User: The target is the probable GTP-binding protein EngB from Ferroacidibacillus organovorans.

Target sequence: MIIKAAEFLTSAVTKEQFPEADRPELAMVGRSNVGKSSLINRMLNRRRLARTSATPGKTQTLNFYDINQTFRLVDLPGYGYANVRKSIRSEFGPMIEGYLTDRETLVWVIQLIDIRHPPSALDCDVSAYLQSIFYERHVIAATKADKIARGAYARQQHVIRKDLHLEADHPIFLTSADSGYGIDALWEHVEGRLSKGQSDVGDLL

Starting binder: RRRRRRRRRRYRRRKRGIKKQIKGVRKVLRDARELWQYLKKNGASKRLRKAVKSYAKSLRKQLYKLFRQLLKVRRLLARL

Model: All structures and binding effects discussed here are predicted by computation rather than measured in a laboratory.

User: What does the binder mutation K19R do in the first round?

Model: Predicted affinity decreases. K19, in the binder's first helix, rests against target H165, whereas arginine finds no lasting partner. Binder R74 also loses its packing against target D163. These losses may explain the drop, and the starting design remains the reference.

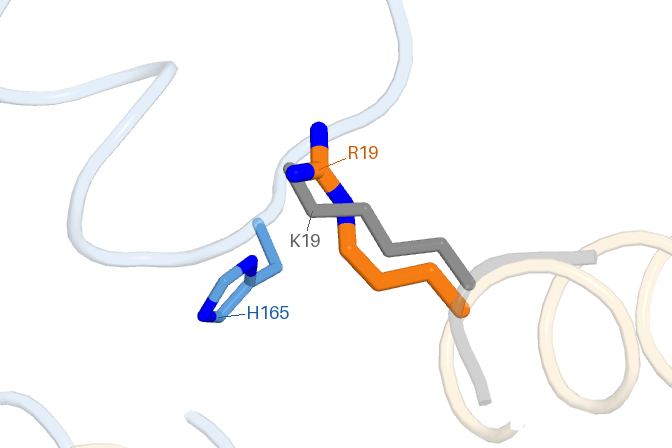
K19R near target H165, with the old side chain gray, the new one orange and the target blue. In every panel, a dashed line is a polar contact in that particular model; the discussion ignores those that don't recur across predictions.

User: What about R33F with Y64M?

Model: The pair is predicted to destabilize the complex severely. In the reference, first-helix R33 forms a salt bridge with target E136, while second-helix Y64 lies against target A128, Y129 and S132. The mutations remove a charge and a tyrosine ring, but the variant cannot be placed reliably, so its contacts are unknown and neither can be singled out. Both are dropped.

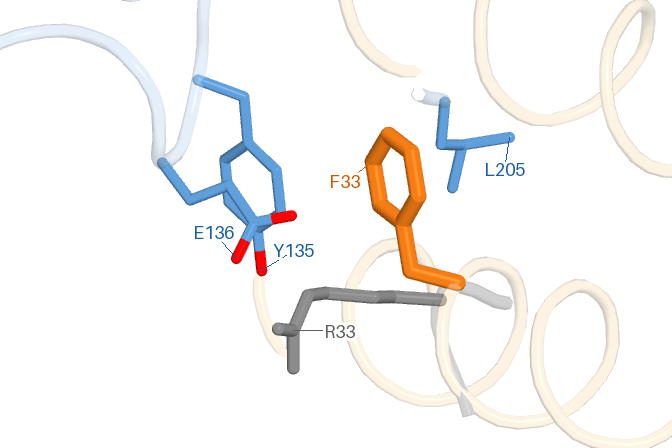
R33F laid onto the earlier pose, beside target Y135, E136 and L205.

User: And L71N, in the second helix?

Model: Predicted affinity increases. Leucine only leans on target C124 and D125, but asparagine hydrogen-bonds to the C124 backbone and to target H165. A small amide probably suits these polar partners better than a hydrocarbon does. Elsewhere, binder K19 and I22 leave H165, and binder R33 gains hydrogen bonds to the target backbone at I133 and L205. This design becomes the reference.

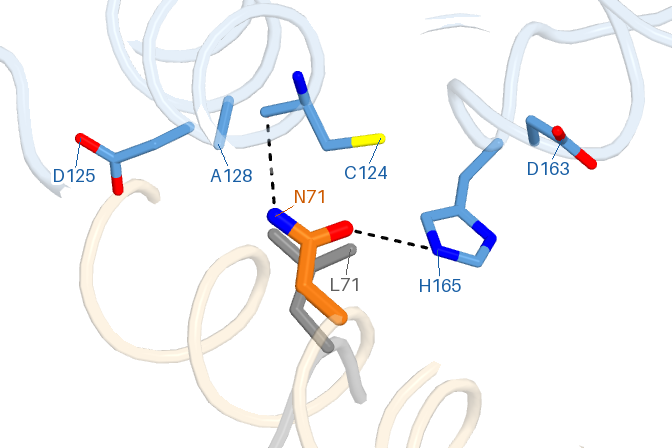
L71N among target C124, D125, A128, D163 and H165.

User: How does K19R fare on this background?

Model: It ranks about the same and is not kept. K19 now has no stable partner, and arginine only grazes target H165, while binder W36 slips off target D203. The mutation may cost less here because lysine has no contact left to lose.

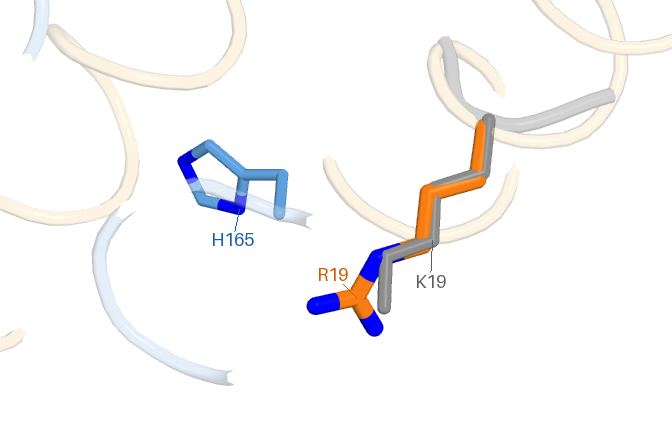
K19R and target H165 in the L71N background.

User: What happens with R26Q and R60K?

Model: Predicted affinity is essentially unchanged, so the reference stands. In the first helix, Q26 stays against target Y135 but gives up arginine's hydrogen bond to target Q131 and salt bridge with E167. In the second, K60 keeps contact with target I133 and adds S132, but loses a hydrogen bond to the L205 backbone. Those polar links seem dispensable, unless the mutations offset each other.

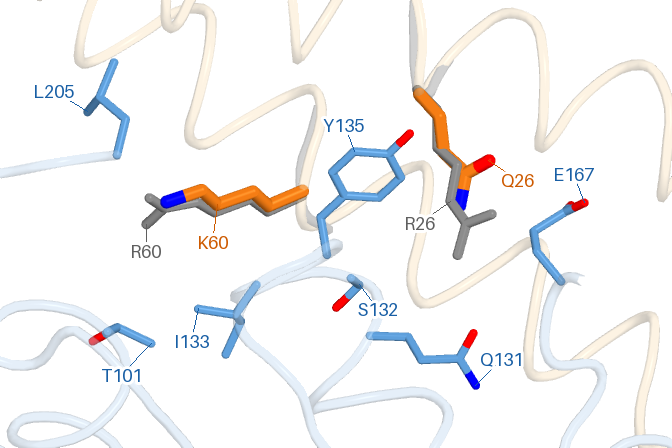
R26Q and R60K with target T101, Q131, S132, I133, Y135, E167 and L205.

User: What does F67A do?

Model: By the model, the variant is far less likely to bind. F67, in the second helix, covers target A128 and Q131, while alanine reaches only A128. Binder L63 also loses target S132. New salt bridges elsewhere do not compensate, suggesting that the large nonpolar ring is an anchor. F67 stays.

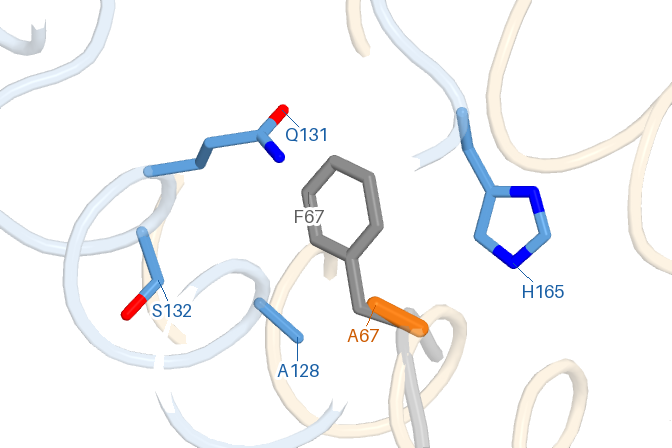
F67A facing target A128, Q131, S132 and H165.

User: And L63Y, one helical turn away?

Model: It ranks far worse and is discarded. Leucine touches target S132, and tyrosine extends to Q131 and Y135 as well. However, binder R33 loses its hydrogen bonds to the target backbone, and binder Y64 loses its bond to target D125. The bulkier ring may disturb how the neighboring side chains sit.

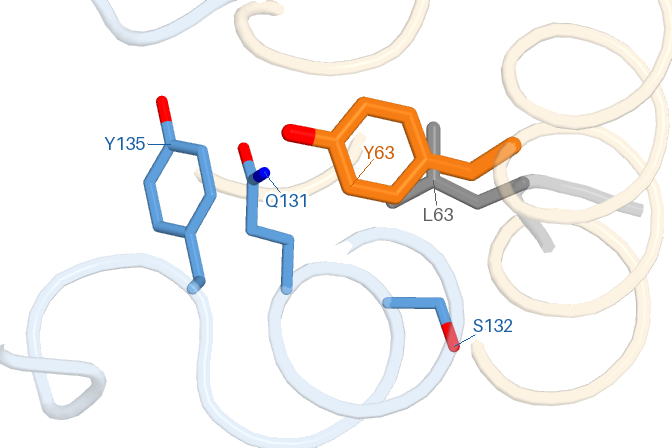
L63Y against target Q131, S132 and Y135.

User: How about R60Q with A78K?

Model: Together they are predicted to stabilize the complex, and both enter the reference. Q60 still touches target I133 and, despite losing the bond to the L205 backbone, no longer puts a positive charge near target R137. Near the end of the second helix, where alanine has no steady partner, K78 forms a salt bridge with target D163. Binder K57 also gains a hydrogen bond to the target's T101 backbone. Better charge matching is a plausible cause, though neither mutation is tested alone.

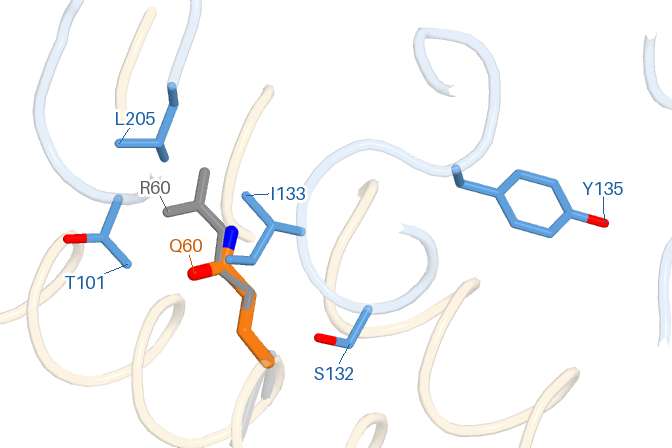
R60Q with target T101, S132, I133, Y135 and L205.

User: What about K19R combined with K61Y?

Model: Predicted affinity falls, and neither is kept. Position 19 and second-helix position 61 make no lasting target contact before or after. Binder Y64 loses its hold on target D125, and binder K78 its salt bridge with D163, so the effect appears indirect.

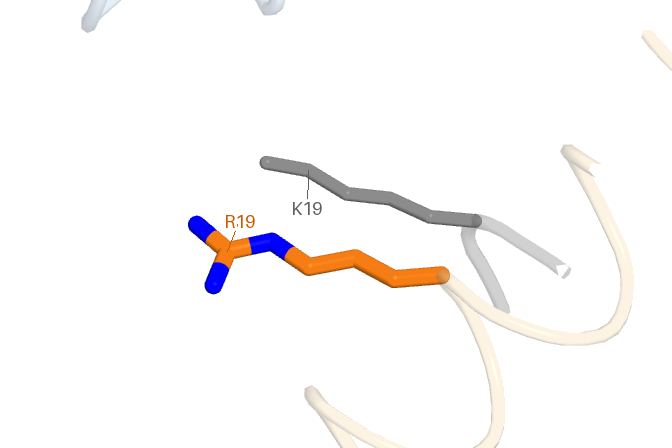
K19R, with no target residue close enough to draw.

User: And R26K with F67H?

Model: This variant ranks much worse, leaving the reference in place. K26 remains against target Y135 and adds a salt bridge with E167. The smaller, more polar H67 keeps target A128 but loses Q131, and binder N71 packs less closely with target C124. The resemblance to F67A points toward position 67, although this round cannot separate the mutations.

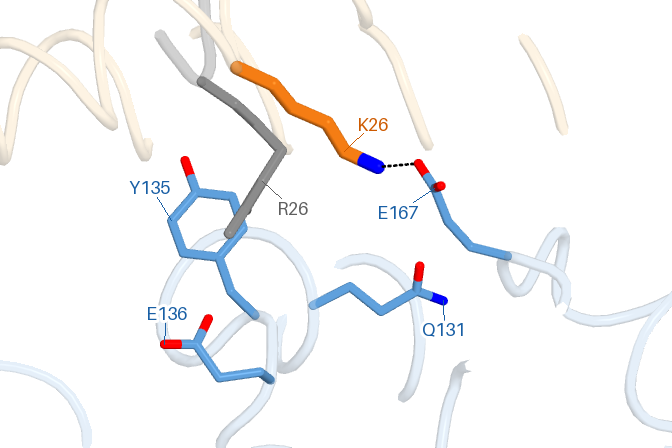
R26K near target Q131, Y135, E136 and E167.

User: What do N71F and R74Y do?

Model: Predicted affinity decreases sharply, and both are dropped. In the reference, N71 hydrogen-bonds to target C124 and H165, and second-helix R74 pairs with target D163. The variant docks differently, with F71 against target R23, P24 and T105, and Y74 against D22. Bulky rings probably fit the original polar patch poorly.

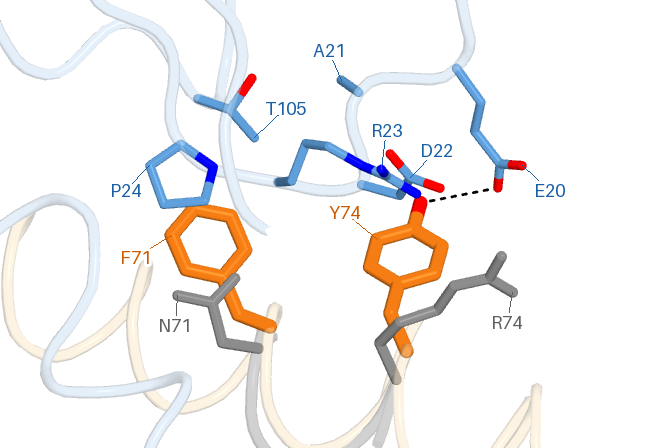
N71F and R74Y, with the old binder laid onto the new pose, near target E20, A21, D22, R23, P24 and T105.

User: How about L70A with R74S?

Model: The ranking barely moves, so the reference is retained. In the second helix, A70 touches target H165 just as leucine does. S74 merely brushes H165, giving up the salt bridge with target D163 but also removing a positive charge near target K162. Those effects may cancel, and neither long side chain seems essential.

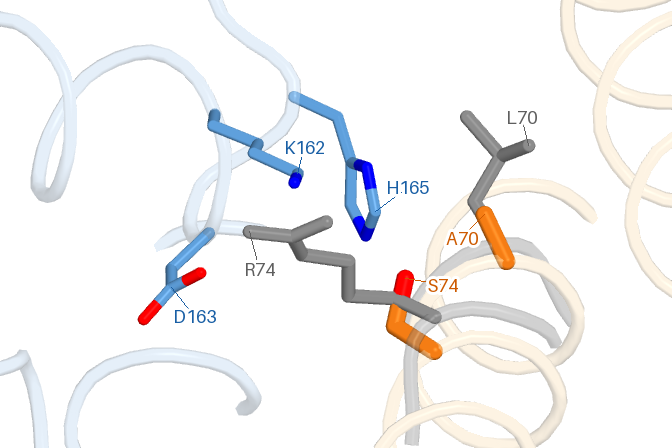
L70A and R74S beside target K162, D163 and H165.

User: What does Y64F do?

Model: It is predicted to destabilize the complex and is not adopted. Phenylalanine keeps target A128 and Y129 and reaches I88, but lacks the hydroxyl that bonds to target D125. Salt bridges from binder R68 to D125 and binder K57 to target D102 also disappear. The hydroxyl probably helps hold this helix in position.

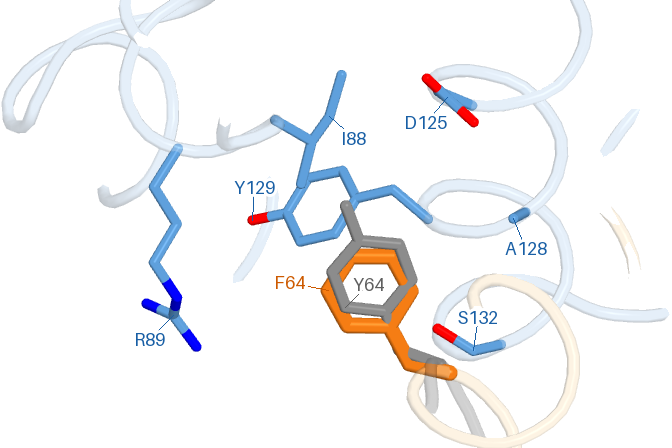
Y64F among target I88, R89, D125, A128, Y129 and S132.

User: And K61Y alone?

Model: It ranks worse, so K61 stays. This mutation could therefore account for the earlier decline alongside K19R. Neither side chain steadily touches the target, although binder K57 loses its salt bridge with target D102 and binder Q60 leaves target I133. The contacts do not show why.

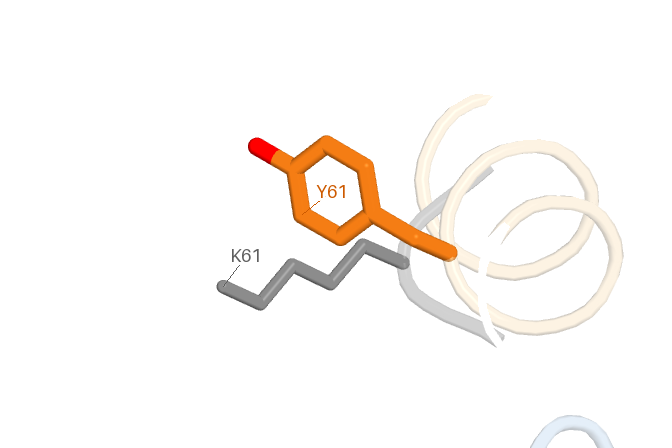
K61Y, with no target residue within drawing range.

User: What about R33F with L70K?

Model: The model makes binding far less likely, and the pair is rejected. F33 touches target Y135 and L205 but cannot make arginine's hydrogen bond to the I133 backbone. K70 adds a hydrogen bond to target H165, yet the binder shifts and its K57 loses target T101 and D102. R33F appears in both this steep decline and an earlier one, which makes it suspect, but it is never isolated.

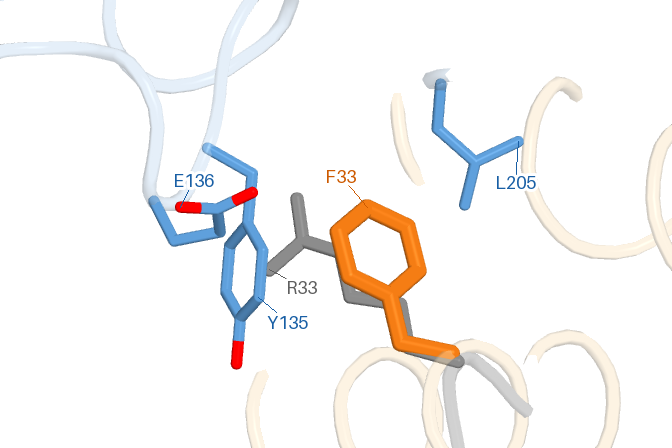
R33F, with the old binder laid onto the new pose, near target Y135, E136 and L205.

User: Which design comes out best, and what does this target want?

Model: The best carries L71N, R60Q and A78K. It ranks far better than the start and has a confidently predicted interface.

Final binder: RRRRRRRRRRYRRRKRGIKKQIKGVRKVLRDARELWQYLKKNGASKRLRKAVKSYAKSLQKQLYKLFRQLNKVRRLLKRL

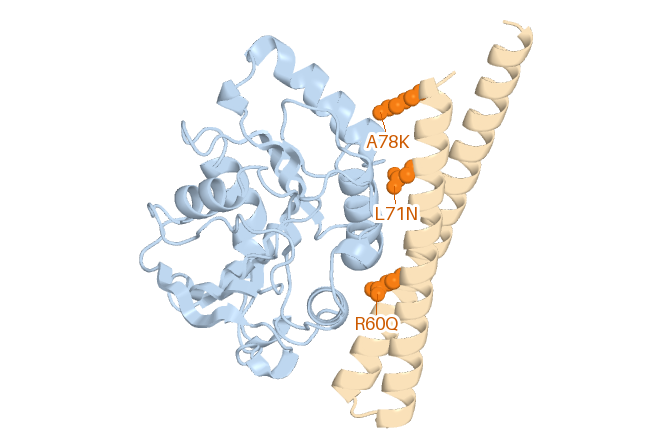
The final complex, with the target pale blue, the binder pale orange and the changed side chains as orange spheres.

The predictions favor an interface carried mainly by the binder's second helix. Position 67 wants a large nonpolar ring over target A128 and Q131, position 64 a tyrosine whose hydroxyl reaches target D125, and position 71 a small amide that bonds to target C124 and H165. Neutral Q60 near target R137 and positive K78 beside target D163 are favored as a pair. In the first helix, R33 seems worth keeping for its bond to the target backbone, while positions 26, 70 and 74 tolerate some smaller side chains.

The predictions argue against shrinking F67, removing the Y64 hydroxyl, or placing tyrosine at 63 or 61, even though 61 makes no steady target contact. They also disfavor aromatic rings at 71 and 74 together, which move the binder to a different pose.